Designing a nanobody against a Cupriavidus monooxygenase

How does a binder grip a surface where charged and oily side chains lie side by side? This largely helical site on the antibiotic biosynthesis monooxygenase from Cupriavidus mixes glutamates with leucine, valine and tryptophan. Covering nonpolar atoms is generally favorable, but covering a carboxylate strips away water that needs replacing with other partners.

Target sequence: MHTVVRTYSGSGASELFDLLAQHKDEIEPLMREVQGLLSYTLVRGDAGGFSVTTCTDKAGTDESVKVAKTWIAEHATGISVGAPTITEGTVIVQSK

Starting nanobody (VHH): EVQLVESGGGLVQAGGSLRLSCVASGITLEDTWMAWYRQPPGNERDWVATIYRRAPLYADSVKGRFTVSRDNAKNTLYLQMNSLEPEDTATYYCWDLFLGIWGQGTLVTVSS

Structure prediction before any mutation:
């Protein structure tokens, strides 16, 4: 079981999260198609936000990063946002 | 050899319909991110529609008029284009994210 956190901050990140919120009904079923997806949480902060994706293995979380990057490239034309900070690892404890 | 080959382009009057096909050879398309892009004459490629497994996505300019679908048995990606407008005139390309490959393109011309 593997988790990846993608954190967006700086210039354009707030506009990106405005766009993500607008498309939430499309993003949710899109992320459900990621192989081995166990959970996906998208969190808006004051100046950007982050996502937390947990999959059965690293192949799933790696796929989720590619999907998200491509979704942003397809939808966020005109928004200049930097690459996310990526933090990932093997899950030691998960509680419902 | 892995290839994507688009077909179904042509000349159509405004308000008309076309269906584009993108046939994959040398690979199986079952679990991949497939997209349609278009390049209007003298412009850059613009995203049109995507299908990731069963989840379709559309650019705002085509939403409600275009439908993307995939037939895994035929290893083929489709773009059904309805209510075509002159602004839809472009070379249409299919693209696979995980293979990182593009097709050669098929020209669609919409006349007024």
């Amino acid at each position: 079981m593997h988790t990846v956190v993608r954190t967006y901050s700086g210039s354009g990140a707030s506009e990106l999260f405005d766009l993500l919120a607008q498309h939430k009904d499309e993003i949710e079923p899109l992320m459900r198609e990621v192989q081995g997806l166990l959970s996906y949480t998208l969190v808006r902060g004051d100046a950007g936000g982050f996502s937390v994706t947990t999959c059965t293995d690293k192949a799933g979380t790696d796929e989720s990063v590619k999907v998200a990057k491509t979704w942003i490239a397809e939808h966020a034309t005109g928004i200049s946002v930097g690459a996310p900070t990526i933090t990932e690892g093997t899950v030691i404890v998960q509680s419902k | 050899e892995v290839q994507l080959v688009e077909s179904g382009g042509g000349l159509v009057q405004a308000g008309g319909s076309l269906r584009l096909s993108c046939v994959a050879s040398g690979i199986t398309l079952e679990d991949t991110w497939m997209a349609w892009y278009r390049q209007p004459p003298g412009n850059e490629r613009d995203w049109v529609a995507t299908i990731y497994r069963r989840a379709p996505l559309y650019a705002d300019s085509v939403k409600g008029r275009f439908t993307v679908s995939r037939d895994n048995a035929k290893n083929t990606l489709y773009l059904q284009m309805n209510s075509l407008e002159p602004e839809d005139t472009a070379t249409y390309y299919c693209w696979d994210l995980f293979l990182g490959i593009w097709g050669q393109g098929t020209l669609v011309t919409v006349s007024s």

All structures and binding outcomes here are predictions from modeled complexes, not measurements. Numbering runs sequentially along each chain and follows no antibody scheme. Each candidate carries binder mutations and is compared with the baseline, the best design so far.

Initially, binder Trp33, Trp47 and Thr50 hydrogen-bond to target Glu74. The binder's CDR2 loop reaches target Leu30, Glu33 and Glu63, while its CDR3 rests against target Lys66 and Thr70.

What happens with p.Tyr52Lys and p.Arg54Leu in CDR2?

Result: The predicted effect is negative, and the model cannot place the binder reliably. Binder Tyr52 normally lies against target Leu30, Glu33, Val34 and Val67 and hydrogen-bonds to Glu63, whereas binder Arg54 only grazes target Glu33. Losing the ring seems the likelier cause.

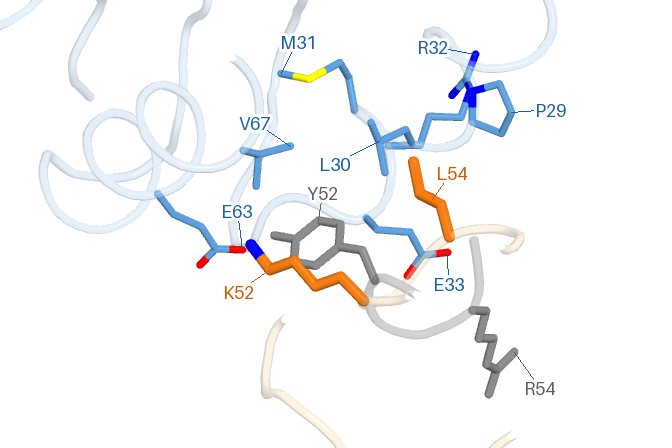
p.Tyr52Lys and p.Arg54Leu are overlaid on the baseline pose near target Leu30, Glu33 and Glu63, with old side chains gray, new ones orange and target residues blue. In every panel, a dashed line is a polar contact in that particular model; the discussion ignores those that don't recur across predictions.

How do p.Trp33Tyr in CDR1 and p.Pro56Lys in CDR2 fare?

Result: The predicted effect is strongly positive, and this becomes the baseline. Binder Tyr33 keeps the hydrogen bond to target Glu74 and packing with Val67 and Thr70, but gives up Leu30 and Trp71. Binder position 56 has no lasting contact before or after. The smaller ring may fit better, though either mutation could be responsible.

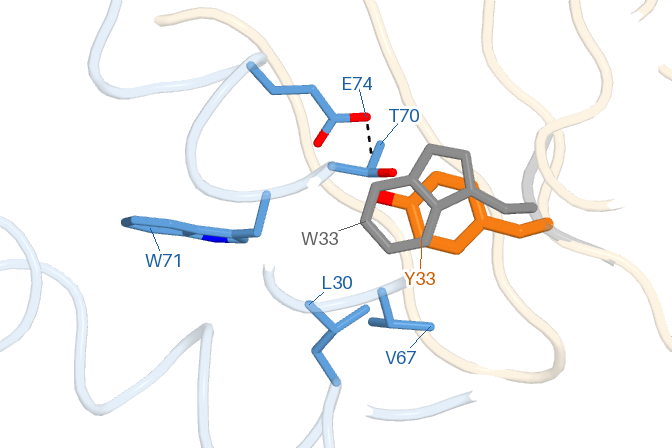
p.Trp33Tyr appears beside target Val67, Thr70 and Glu74.

What follows from p.Arg53Gly in CDR2 with p.Leu97Arg in CDR3?

Result: Together they have a negative predicted effect. Glycine gives up binder Arg53's salt bridge to target Glu63 and hydrogen bond to the Glu33 backbone. Binder Arg97 makes its own bridge to target Glu63 and still touches Lys66 and Thr70, but apparently does not compensate.

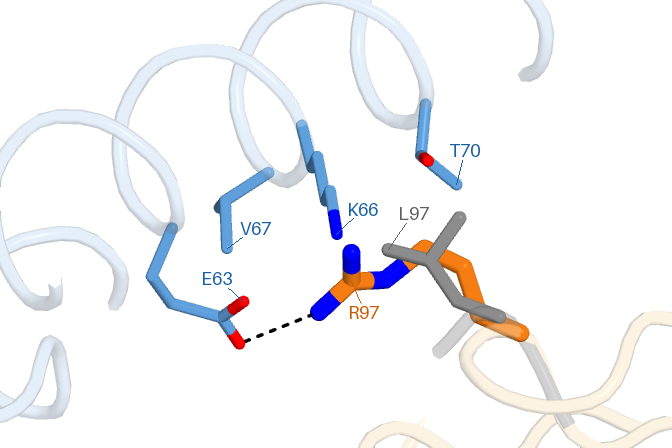
p.Leu97Arg is shown with target Glu63, Lys66 and Thr70.

What about p.Trp95Phe and p.Leu97Val, both in CDR3?

Result: The predicted effect is neutral, and the baseline stays. Binder Phe95 no longer reaches target Thr70, Val97 retains Thr70 but not Lys66, and binder Tyr33 loses its bond to target Glu74. These losses suggest a cost that does not appear, so this part of CDR3 may be forgiving.

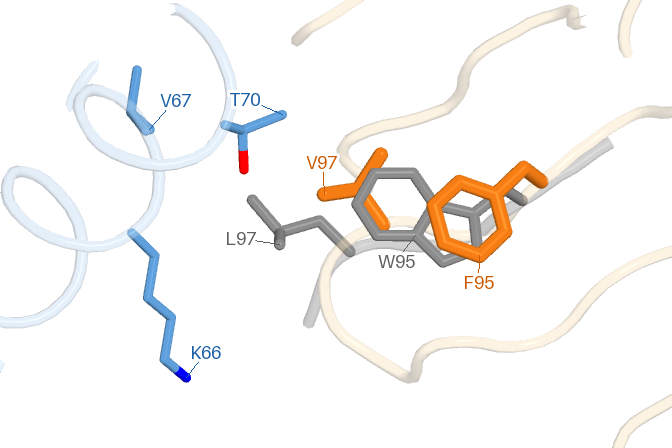
p.Trp95Phe and p.Leu97Val appear near target Lys66, Val67 and Thr70.

How does the binder respond to p.Tyr33Ser, p.Arg54Phe and p.Leu57Ile?

Result: A strongly negative effect is predicted, with no dependable binding geometry. Serine is probably too short to replace binder Tyr33 at target Glu74, and phenylalanine cannot form binder Arg54's salt bridge to target Glu33. Binder Leu57's contact with target Leu30 may also suffer.

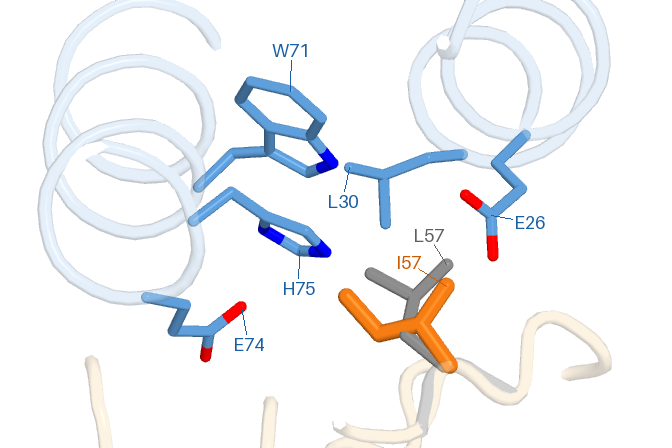
p.Leu57Ile is overlaid on the baseline pose near target Glu26, Leu30 and His75.

What do p.Tyr33Phe and p.Arg53Lys do?

Result: Their predicted effect is negative. Binder Lys53 reproduces arginine's contacts with target Glu33 and Glu63. Binder Phe33 still meets target Val67 and Thr70 but loses Glu74, which points to the missing hydroxyl without proving it.

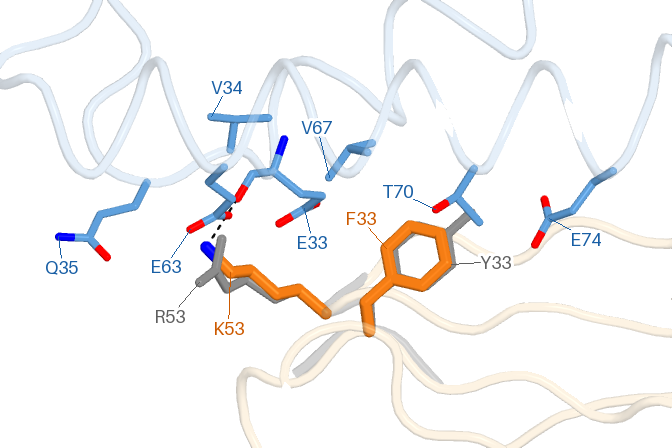
p.Tyr33Phe and p.Arg53Lys are drawn with target Glu33, Glu63 and Glu74.

What comes of p.Tyr52Leu with p.Ala55Leu in CDR2?

Result: The prediction is strongly negative, and the binder's placement becomes uncertain. Leucine cannot supply binder Tyr52's hydrogen bonds to target Glu63 and the Glu33 backbone. Replacing binder Ala55, which sits against target Leu30, may add crowding.

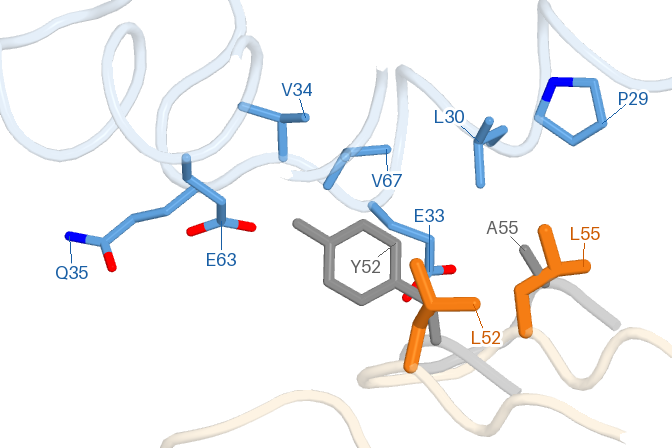
p.Tyr52Leu and p.Ala55Leu appear near target Leu30, Glu33 and Glu63.

How do p.Tyr33Phe, p.Arg54Ser and p.Leu97Phe work together?

Result: Their predicted effect is large and negative. Binder Phe33 again loses target Glu74, and binder Ser54 has a hydrogen bond to target Glu33 where arginine had a salt bridge. Binder Phe97 misses target Lys66, and binder Trp95 leaves target Thr70. These losses plausibly add up.

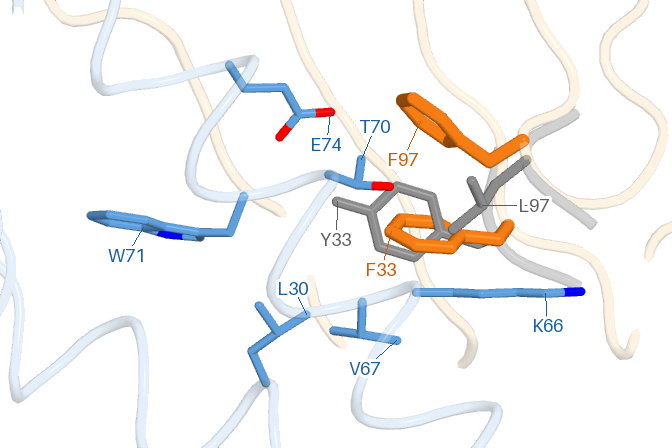
p.Tyr33Phe and p.Leu97Phe are shown with target Lys66, Thr70 and Glu74.

What if CDR2 takes p.Tyr52Asn, p.Ala55Tyr and p.Leu57His?

Result: The predicted effect is strongly negative, and no reliable complex emerges. All three original binder residues touch target Leu30. A short amide, a bulky ring and a polar ring probably cover that oily side chain poorly.

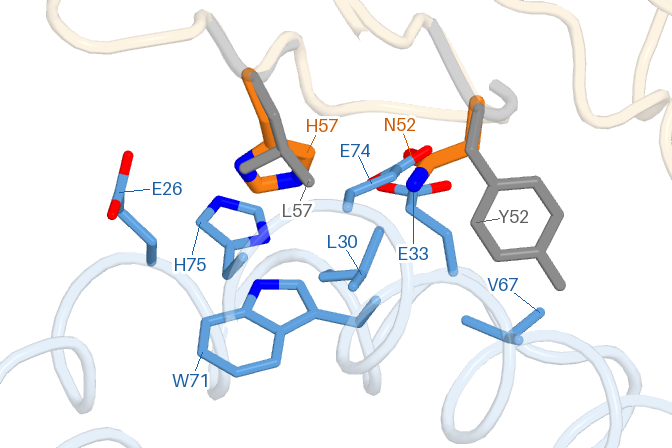
p.Tyr52Asn and p.Leu57His are overlaid on the baseline pose around target Leu30, Glu33 and Trp71.

And p.Tyr52Leu paired with p.Leu97Phe?

Result: This pair is also predicted to be strongly negative, with an uncertain pose. Binder Phe97 allowed a defined complex earlier, so suspicion falls on losing binder Tyr52, with its packing on target Leu30 and Val67 and its bond to Glu63.

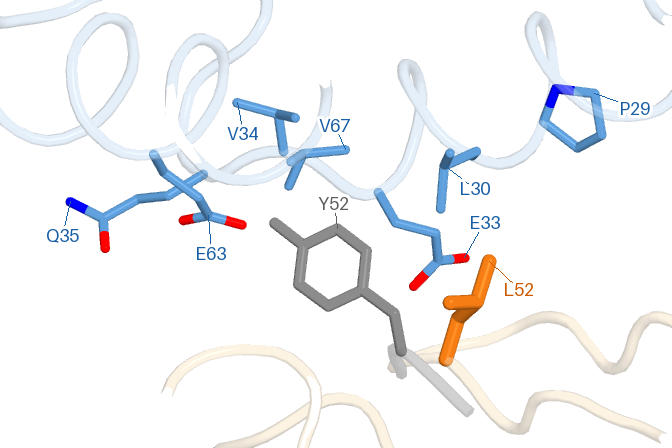
p.Tyr52Leu appears among target Leu30, Glu33, Glu63 and Val67.

What do p.Asp31Thr in CDR1 and p.Leu99Asn in CDR3 bring?

Result: The predicted effect is positive, and both join the baseline. Neither position holds a persistent target contact, before or after. Binder Tyr33 trades target Val67 for Leu30, binder Phe98 picks up Val67, and binder Arg54 gains a backbone hydrogen bond to target Glu33. Binder Leu57 and Trp95 let go of target Leu30 and Thr70, respectively. The contacts do not clearly explain the gain, though removing an aspartate may help against an acidic surface.

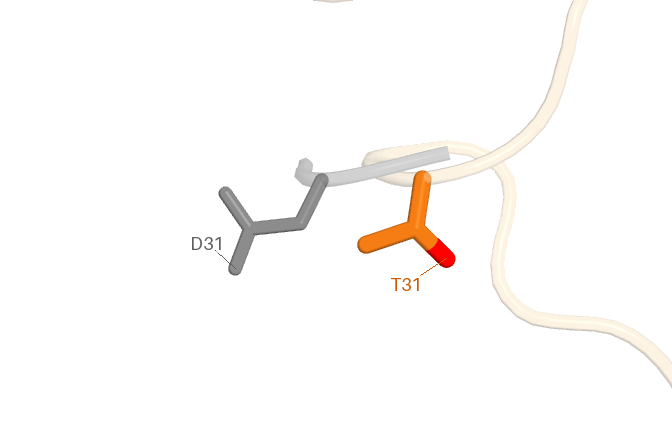
p.Asp31Thr is shown with no target residue close enough to draw.

What is the effect of p.Thr50Leu and p.Ala55Val in CDR2?

Result: It is predicted to be strongly negative. Binder Val55 extends its packing from target Leu30 to Pro29 and Glu33, but binder Leu50 only brushes target His75. Target Glu74 loses its hydrogen bonds from binder positions 33, 47 and 50, probably outweighing the added packing.

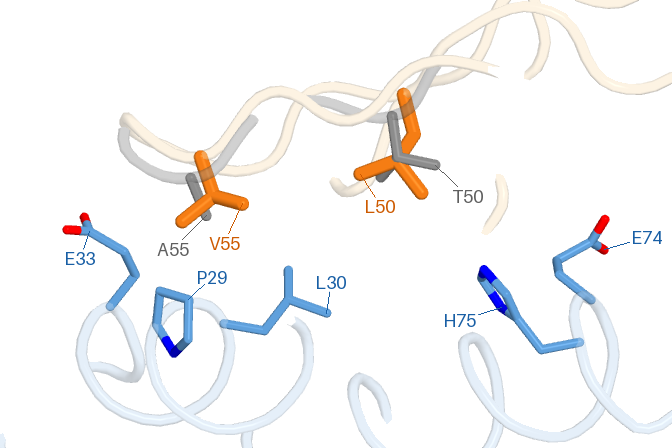
p.Thr50Leu and p.Ala55Val appear with target Pro29, Leu30, Glu74 and His75.

How does the complex take p.Tyr33Ile and p.Leu57Ile?

Result: The predicted effect is strongly negative, and the binder shifts. Binder Ile33 touches target Leu30 and Val67 but cannot hydrogen-bond to Glu74, while binder Ile57 adds target Pro29 to its Glu26 contact. Binder Trp47 leaves target Glu74 and His75, suggesting that the polar contacts here help set the orientation.

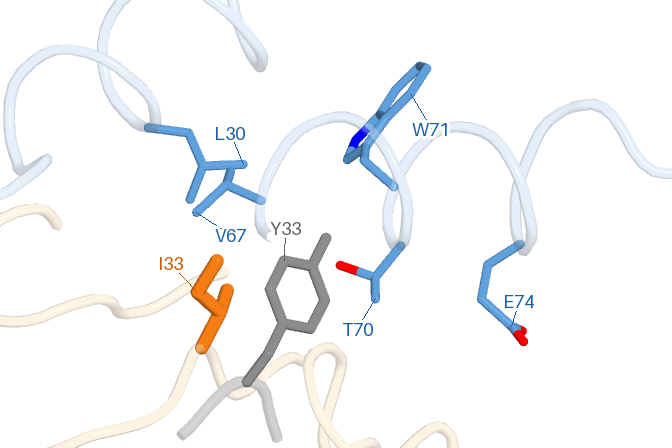
p.Tyr33Ile is drawn beside target Leu30, Val67 and Glu74.

What happens with p.Thr50Asp and the CDR3 mutation p.Phe98Ile?

Result: A large negative effect is predicted. Binder Asp50 bonds to target His75 but puts a negative charge beside Glu74, which loses its bonds from binder Tyr33 and Trp47. Binder Ile98 merely skims target Thr70, where phenylalanine covered Lys66, Val67 and Thr70. Repulsion and lost packing may both contribute.

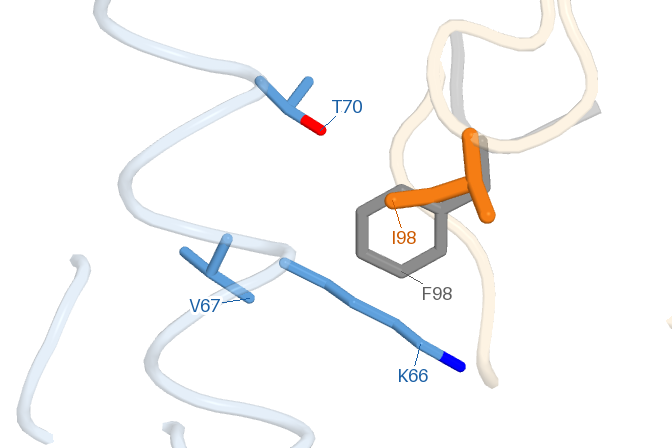
p.Phe98Ile appears near target Lys66, Val67 and Thr70.

What about p.Thr50Ile, p.Tyr52Met and p.Arg53Tyr?

Result: The prediction is strongly negative, leaving no trustworthy pose. The trio removes binder Thr50's hydroxyl from target Glu74, and both binder Tyr52's hydroxyl and Arg53's charge from target Glu63. These carboxylates probably lack adequate partners afterward.

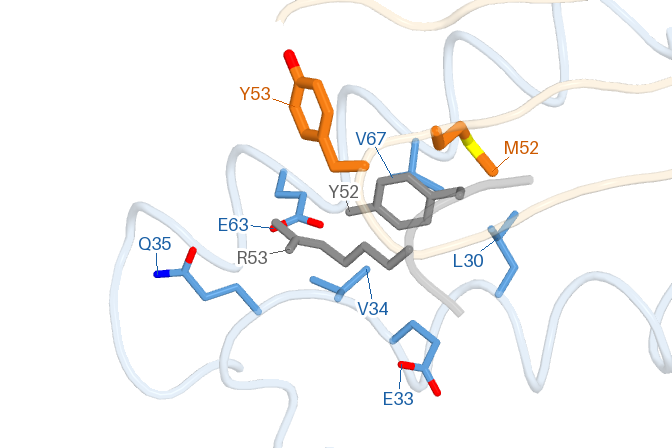
p.Tyr52Met and p.Arg53Tyr are shown with target Leu30, Glu33 and Glu63.

How do p.Arg54Leu, p.Leu97Gly and p.Phe98Trp fare?

Result: Their predicted effect is positive, and all three enter the baseline. Binder Leu54 keeps the packing and backbone hydrogen bond to target Glu33 without the salt bridge. Binder Gly97 largely gives up target Thr70 and Glu74, while binder Trp95 regains Thr70. Binder Trp98 covers target Lys66, Val67 and Thr70, as phenylalanine did. Its broader ring may fit better with glycine making room, but no mutation can be credited alone.

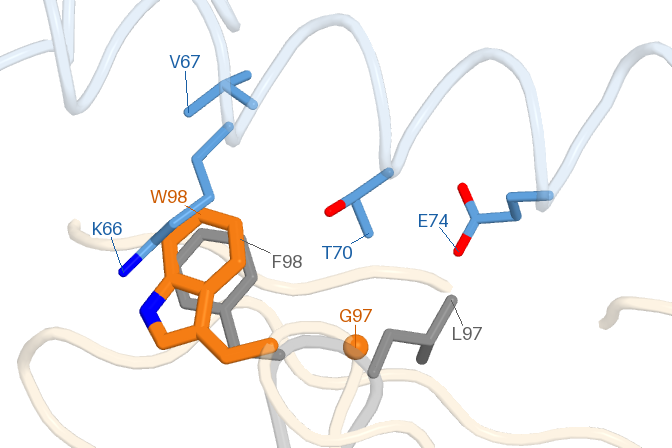
p.Leu97Gly and p.Phe98Trp appear against target Lys66, Val67, Thr70 and Glu74.

What follows from p.Thr50Lys, p.Leu54Lys and p.Trp98Glu?

Result: The predicted effect is strongly negative. Binder Lys50 forms salt bridges with target Glu26 and Glu74, and Lys54 keeps leucine's contacts with target Glu33. However, binder Trp47 loses target Glu74, and binder Glu98 abandons the patch tryptophan covered. New charge pairs apparently cannot repay the lost aromatic contacts.

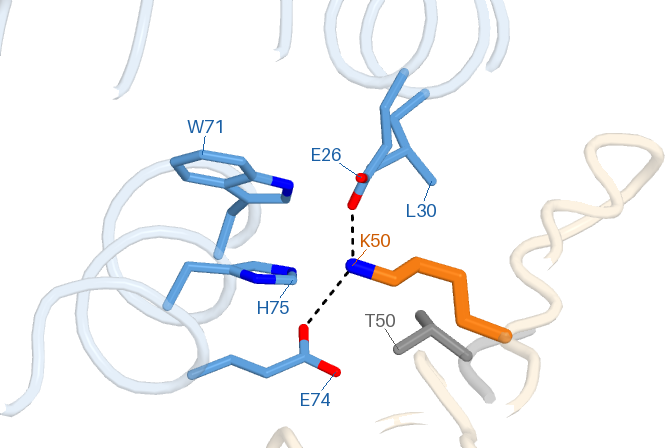
p.Thr50Lys is drawn with target Glu26, Glu74 and His75.

What do p.Tyr52Ile, p.Ala55Val and p.Leu57Arg do?

Result: They have a strongly negative predicted effect, and the model finds no settled placement. Binder Arg57 could in principle pair with target Glu26, which leucine touches. But isoleucine lacks binder Tyr52's ring and its hydroxyl for target Glu63, and binder Val55 adds bulk near target Leu30. Losing the tyrosine is again a plausible cause.

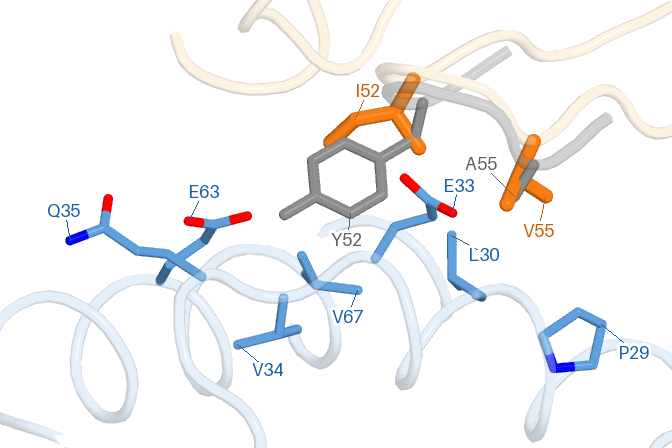
p.Tyr52Ile and p.Ala55Val appear near target Leu30, Glu33 and Glu63.

The best design overall carries p.Asp31Thr, p.Trp33Tyr, p.Arg54Leu, p.Pro56Lys, p.Leu97Gly, p.Phe98Trp and p.Leu99Asn. It is predicted to bind far better than the starting nanobody, with a confidently modeled interface.

Final sequence: EVQLVESGGGLVQAGGSLRLSCVASGITLETTYMAWYRQPPGNERDWVATIYRLAKLYADSVKGRFTVSRDNAKNTLYLQMNSLEPEDTATYYCWDGWNGIWGQGTLVTVSS

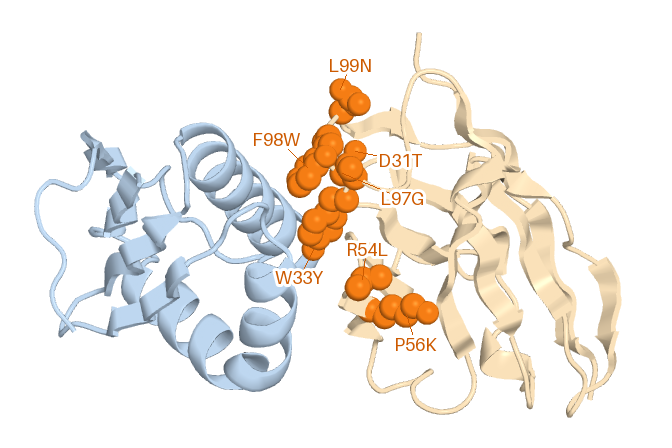
The whole final complex shows the target in pale blue, the binder in pale orange and side chains that differ from the start as orange spheres.

What does this target want from a binder? The predictions favor neutral hydrogen-bond donors around target Glu74, supplied by binder Tyr33, Trp47 and Thr50. They favor binder Tyr52, whose ring covers target Leu30 and Val67 while its hydroxyl reaches Glu63, and a positive side chain at binder 53 to pair with that same glutamate. A small binder Ala55 suits target Leu30, and a broad aromatic at binder 98 suits target Lys66, Val67 and Thr70. Binder Leu57 and Lys63 meet target Glu26, though the lysine is never varied. Binder positions 54, 95 and 97 appear more tolerant.

Because mutations always come in groups, each preference is an inference. The predictions argue against replacing binder Tyr52, putting oily or charged side chains at binder 50, removing the donor at binder 33, enlarging binder 55, or giving up the ring at binder 98.